Student: A lone tyrosine stands out among the helix residues at this site. The target is a type II toxin-antitoxin system RelE/ParE family toxin from Flavobacteriia, possibly just one domain, and the binder is a nanobody.

Target: MKSFSIRVLKSAVADLDEAYEYYTDINPKLGERFIKIVNATINDLKKYPYYQIRYDSFRMKVINKFPYVIHYTLDEKKQIVFIYGIRNSYQNPKKYPKV

Starting nanobody: QVQLVESGGGLVQAGGSLRLSCAASGADVFIFTYTWFRQAPGKEREFVAAVRTIDGSTTYLPSVKGRFTISRDNAKNTVYLQMSSLKPEDTAVYYCGGRLGFSLRPNGERYYWGQGTQVTVSS

Co-folded model of the target and the binder:
Amino acid sequence: MKSFSIRVLKSAVADLDEAYEYYTDINPKLGERFIKIVNATINDLKKYPYYQIRYDSFRMKVINKFPYVIHYTLDEKKQIVFIYGIRNSYQNPKKYPKV
Amino acid sequence: QVQLVESGGGLVQAGGSLRLSCAASGADVFIFTYTWFRQAPGKEREFVAAVRTIDGSTTYLPSVKGRFTISRDNAKNTVYLQMSSLKPEDTAVYYCGGRLGFSLRPNGERYYWGQGTQVTVSS
């Protein structure tokens, strides 16, 4: 099975750092659990990134057990998943990532 | 879980070069920080270099910056420490370490350690 490569944009790294700090400040084990599930979700996207386009060219993948969503685009020719954001599920759509 | 195995240590003359390897197995991790530490006799374990898998960003101990390079081969799941311009004070046991996330601290869930590989730099 052909696997996609992952490109994480600076905005998504910043989103992840912020969410990780938030959960870690509550409880270090919660921060670690969050990262573990994000890791699993990204690995899922490497194998199976063909989720529905939700706005513009962006697709969304829910992070299980946490109120966060991965916002990404897909380049099928190059086999690359571009992760633009890791955003709270309740975020105002006007603030969603843009190309 | 993650298992780390170091190799590439040895005896080398001052000014020489050496490349350490750290083979990682057991988990497909995207958000992981690999770190090299070293410990000289009678001293505390000291941070040397780190690389984050998510964006490839690196951090170095100031005294090795410019001489040492940390890198990662994603295909082989292997982290390297290329050491050049070696000095006698670089003599130590070098350890590969790592954890999920971005923190270098061994708190919370689990910090993984390799067995260590000896580097000896003679005058």

What surrounds that tyrosine?

Tutor: Target Y20 belongs to a largely nonpolar surface with L16, I35, V38 and I42 on helices and I6 and V8 on a strand. Polar residues include D17, E32, K36 and N39. Numbering runs sequentially along each chain, without an antibody scheme. None of these binders has been made or tested, so all structures and outcomes are predictions.

Student: Binder F102, in CDR3, rests against target L16, D17 and Y20. Give a verdict on F102H: tighter, looser, or same binding?

Tutor: Looser, by prediction, with no reliable placement on the target. Histidine keeps a ring but is more polar, which probably suits L16 and Y20 poorly. The starting design remains the incumbent, our best so far.

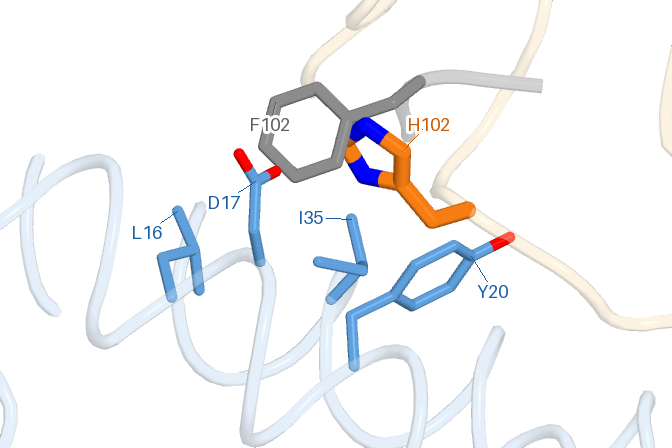
F102H laid onto the earlier pose near target L16, D17, Y20 and I35, with the old side chain gray, the new one orange and target residues blue. The close-ups each come from a single predicted structure, whose polar contacts are dashed; the text follows the consensus of the predictions, so the two can differ.

Student: Binder I54, in CDR2, touches target V8. Is I54V an upgrade?

Tutor: No, more of a predicted sidegrade. Valine touches target V8 and V13, so a smaller nonpolar group seems adequate. It is not kept.

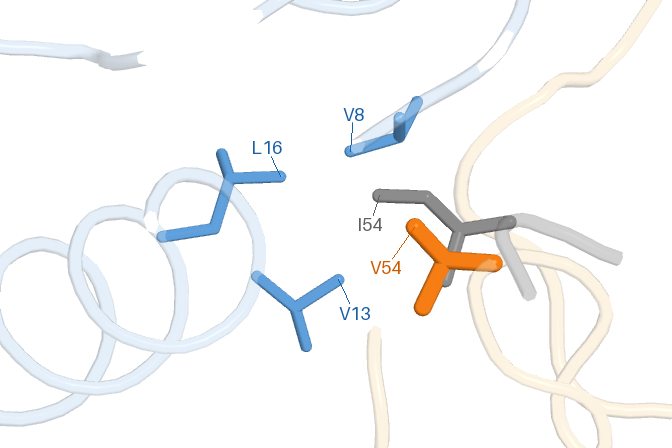
I54V with target V8, V13 and L16.

Student: Binder E109, in CDR3, makes a backbone hydrogen bond to target E32, with their negative charges close together. Estimate whether E109Y improves, impairs, or maintains binding.

Tutor: It likely maintains predicted binding. Tyrosine removes the repulsion and meets target P28, and binder L100 and F102 gain packing. However, the salt bridges from binder R52 to target D17 and binder R99 to target E32 disappear. Gains and losses may cancel, and the incumbent stays.

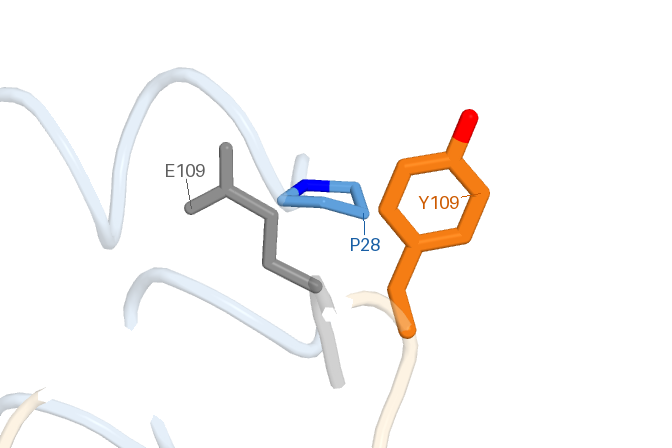
E109Y near target P28, with the old binder laid onto the new pose.

Student: Binder I31, in CDR1, nestles among target L16, I35, V38 and N39, with a backbone hydrogen bond to N39. With I31N, is binding tighter, looser, or the same?

Tutor: Looser in the prediction, and the pose becomes uncertain. Burying an amide among mostly nonpolar side chains probably costs hydration without enough in return.

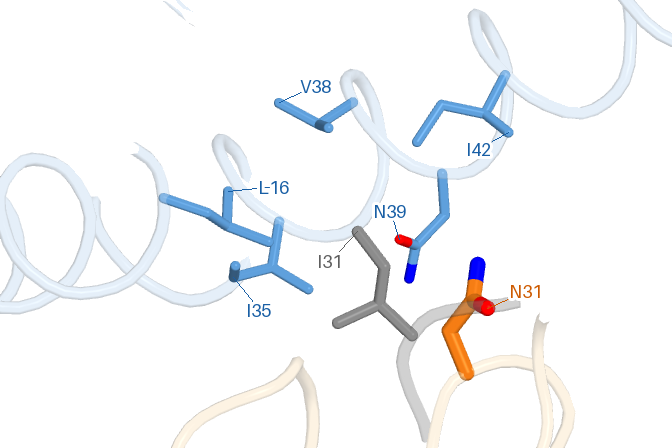
I31N with target L16, I35, V38, N39 and I42.

Student: Binder D28, also in CDR1, has a backbone hydrogen bond to target N43. Is D28Q together with I31N an upgrade?

Tutor: No, a predicted downgrade, again without a dependable pose. I31N alone already does that, so we learn only that D28Q does not rescue it.

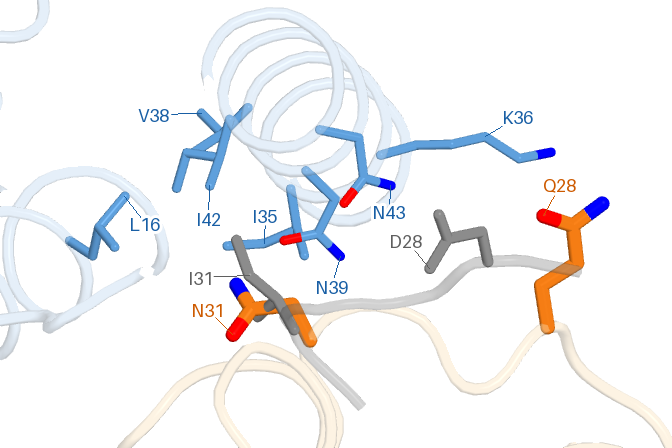
I31N and D28Q with target L16, I35, K36, V38, N39, I42 and N43.

Student: Binder G108, in CDR3, only grazes target E32. Does G108E improve, impair, or maintain binding?

Tutor: It is predicted to improve binding, and becomes the incumbent. The glutamate has no lasting target contact, but binder E109 no longer sits close to the like charge of target E32. Replacing a flexible glycine may reshape the loop, though the contacts leave the cause open.

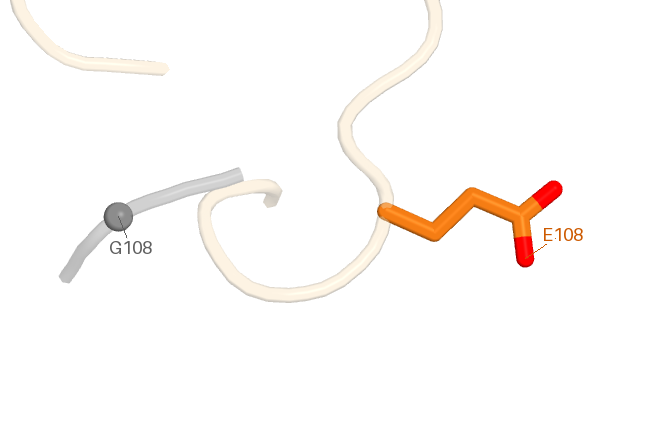
G108E with the old binder laid onto the new pose and no target residue close enough to draw.

Student: In this incumbent, binder F102 lies against target L16 and Y20. What is the verdict on F102L?

Tutor: Much tighter, as modelled, so it joins G108E. Leucine keeps those neighbours and also reaches target I35. Binder R110 now touches target K29, while binder F30 loses its backbone hydrogen bond to target N39. Taken with histidine, this suggests a need for nonpolar character, with a branched chain fitting better than a flat ring.

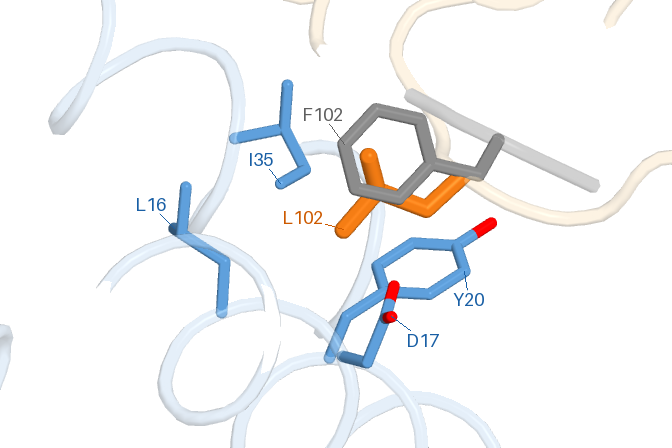
F102L with target L16, D17, Y20 and I35.

Student: Binder D28 now touches target N39 and N43, with a backbone hydrogen bond to N39, and binder I31 keeps its original contacts. Is D28E with I31P an upgrade?

Tutor: No, a large predicted downgrade, in a different pose. Binder E28 forms a salt bridge with target K36, but P31 has no stable contact. Proline constrains the backbone and lacks an amide hydrogen, which could disrupt CDR1, although the two substitutions cannot be separated here.

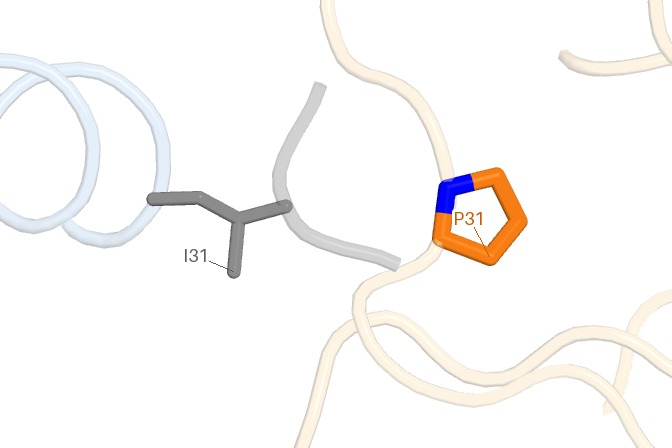
I31P with the old binder laid onto the new pose and no target residue close enough to draw.

Student: Binder F30, in CDR1, covers target I6, V8 and I42, and binder Y112, in CDR3, hydrogen-bonds to target E32. What is your estimate for F30S with Y112H?

Tutor: They are expected to impair binding severely. Neither new residue holds a target contact, and binder D28 and R110 let go of target N43 and K29. Serine is probably too small and polar for that patch, and histidine may be too short to reach E32. Either or both could be responsible.

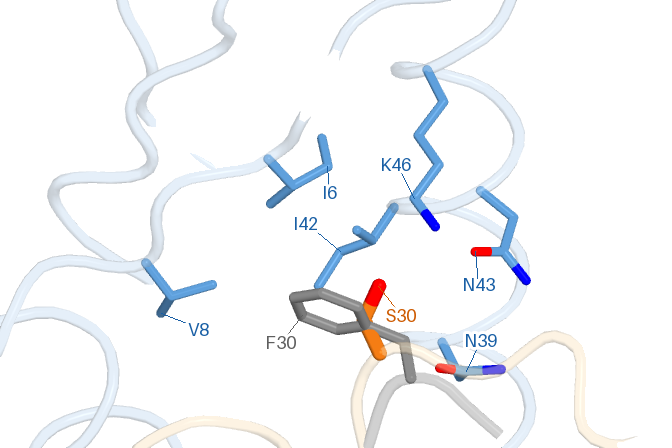
F30S with target I6, V8, N39, I42, N43 and K46.

Student: Binder R52, in CDR2, forms a salt bridge with target D17. Give a verdict on R52Y.

Tutor: Far looser, by prediction, with no convincing pose. Tyrosine can donate a hydrogen bond, but it lacks the positive charge that D17 presumably favors.

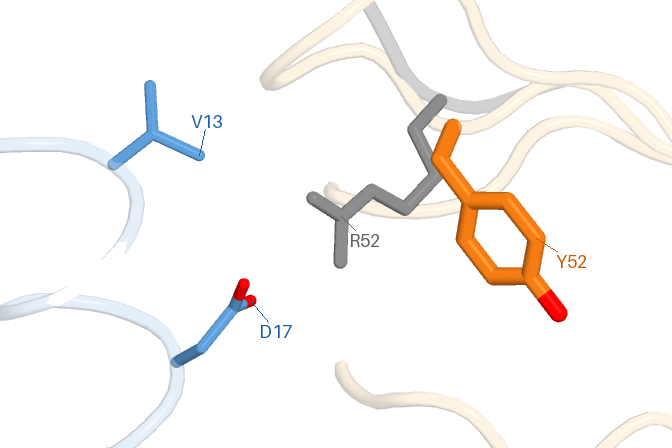
R52Y laid onto the earlier pose near target V13 and D17.

Student: Back to binder Y112 and its hydrogen bond to target E32. Is Y112F an upgrade?

Tutor: No, a steep predicted downgrade, and the binder's placement becomes unreliable. Only the hydroxyl is removed, which suggests that its bond to E32 matters in this incumbent.

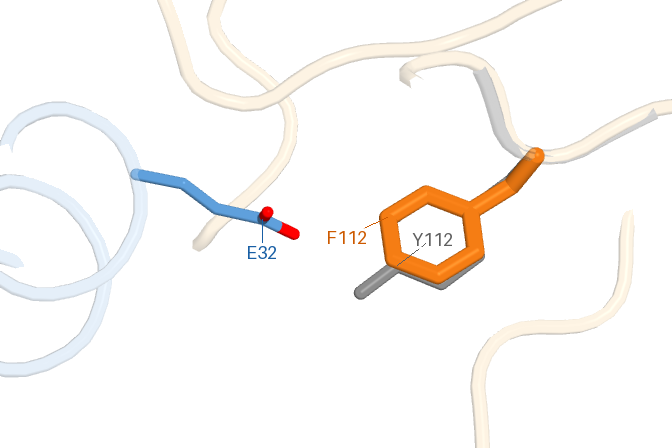
Y112F laid onto the earlier pose near target E32.

Student: Binder I31 still sits among target L16, I35, V38 and N39. Would I31L improve, impair, or maintain binding?

Tutor: It likely impairs predicted binding, and by a lot. Yet leucine keeps the same neighbours and the backbone hydrogen bond. Binder L100 trades target E32 for N39, and binder R110 leaves target K29. These shifts hardly explain so large a drop, so isoleucine's exact shape may matter as well as its greasiness.

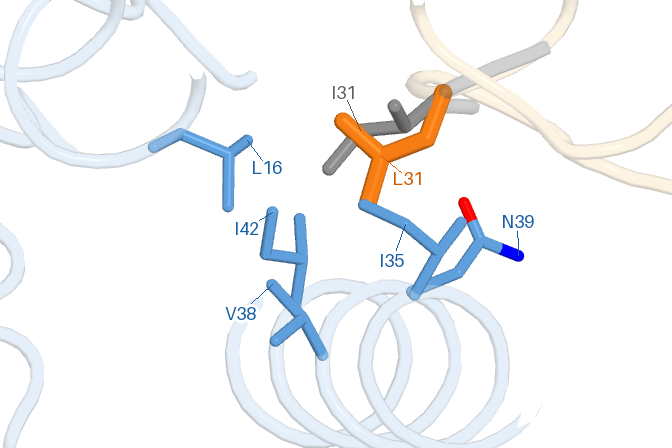
I31L with target L16, I35, V38, N39 and I42.

Student: Consider binder R52 again, paired with target D17. Is R52H tighter, looser, or the same?

Tutor: Much looser in the prediction, with no trustworthy pose. Histidine is shorter and mostly neutral, so, like tyrosine, it probably cannot replace the salt bridge.

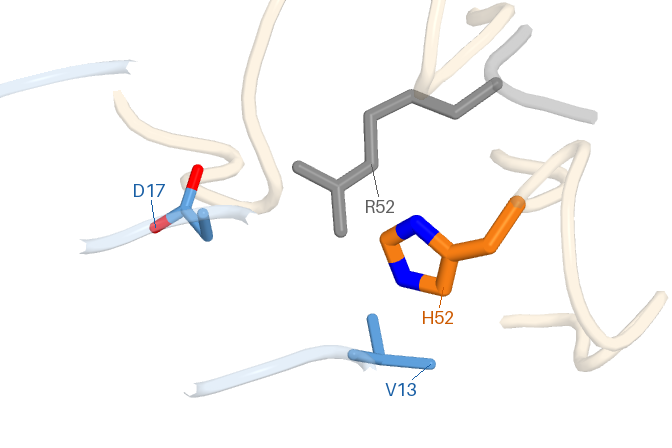
R52H with target V13 and D17.

Student: Binder G101, in CDR3, just brushes target Y20 and I35. Is G101V an upgrade?

Tutor: No, a predicted downgrade. Valine leans on Y20, and binder F30 regains its backbone bond to target N39, but binder L100 loses target E32 and I35. The branched side chain may push its neighbour out of place.

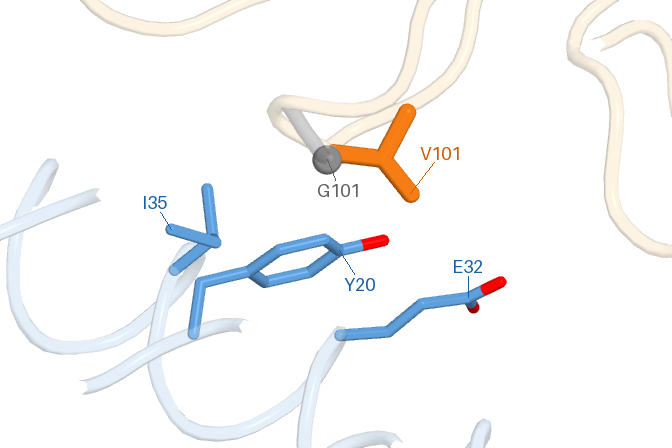
G101V with target Y20, E32 and I35.

Student: Binder E109 now makes only glancing contact with target P28. Estimate the effect of E109W.

Tutor: It is expected to maintain binding. Tryptophan lies against target P28 and K29, while binder R110 loses K29. As with tyrosine, an aromatic ring at this edge seems to bring no net gain, so the incumbent stands.

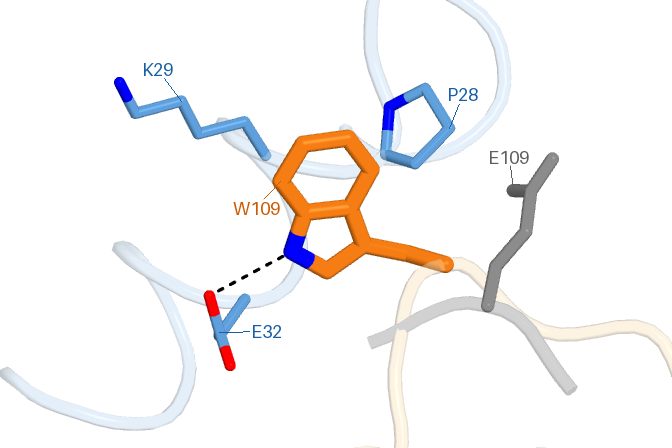
E109W with target P28, K29 and E32.

Student: Binder I54 now touches target V8 and V13, and binder G101 still skims target Y20 and I35. What is the verdict on I54L with G101S?

Tutor: Tighter, as modelled, and both are kept. Binder L54 extends its packing to target L16, and binder S101 hydrogen-bonds to target Y20. Leucine may fill the space better, and serine may add a bond without the crowding suspected for valine. Neither is tried alone, so the credit cannot be divided.

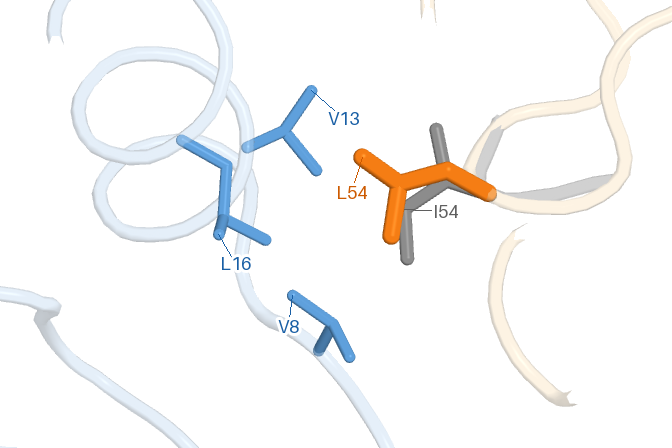
I54L with target V8, V13 and L16.

Student: Which design is best overall?

Tutor: That one, carrying I54L, G101S, F102L and G108E. It has a confidently modelled interface and is predicted to bind far better than the start.

Final nanobody: QVQLVESGGGLVQAGGSLRLSCAASGADVFIFTYTWFRQAPGKEREFVAAVRTLDGSTTYLPSVKGRFTISRDNAKNTVYLQMSSLKPEDTAVYYCGGRLSLSLRPNEERYYWGQGTQVTVSS

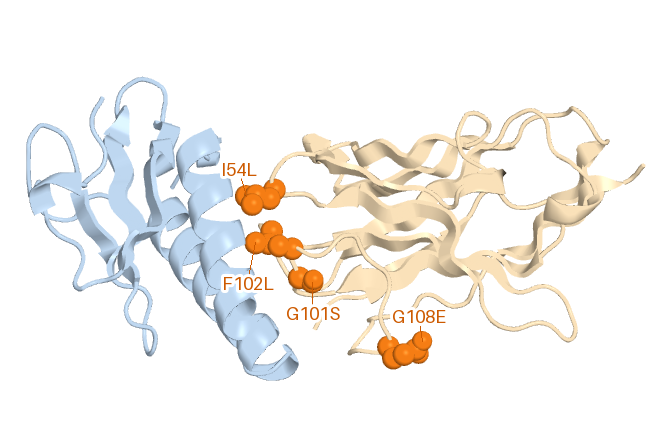
The final complex, with the target pale blue, the binder pale orange and side chains that differ from the start as orange spheres.

Student: So what does this target want from a binder?

Tutor: The predictions favor closely fitted nonpolar side chains. Binder I31 sits on target I35 and V38, and binder L102 on target L16, Y20 and I35, with leucine at 102 giving the largest single gain. Binder F30 covers target I6, V8 and I42, binder L54 meets target V8, V13 and L16, and binder L100 lies along target E32, I35 and K36.

Around that core, they favor CDR1 backbone hydrogen bonds to target N39 and N43, arginine at binder 52 for target D17, and glutamate at binder 108, which seems to act indirectly. Serine at binder 101 suits target Y20, at least alongside L54. Tyrosine is worth keeping at binder 112, although in the final model it is binder R110 that pairs with target E32.

They argue against polar residues at binder 31 or 102, even leucine at 31, valine at 101, and losing the charge at 52 or the hydroxyl at 112. Extra aromatic bulk at 109 brings no predicted benefit.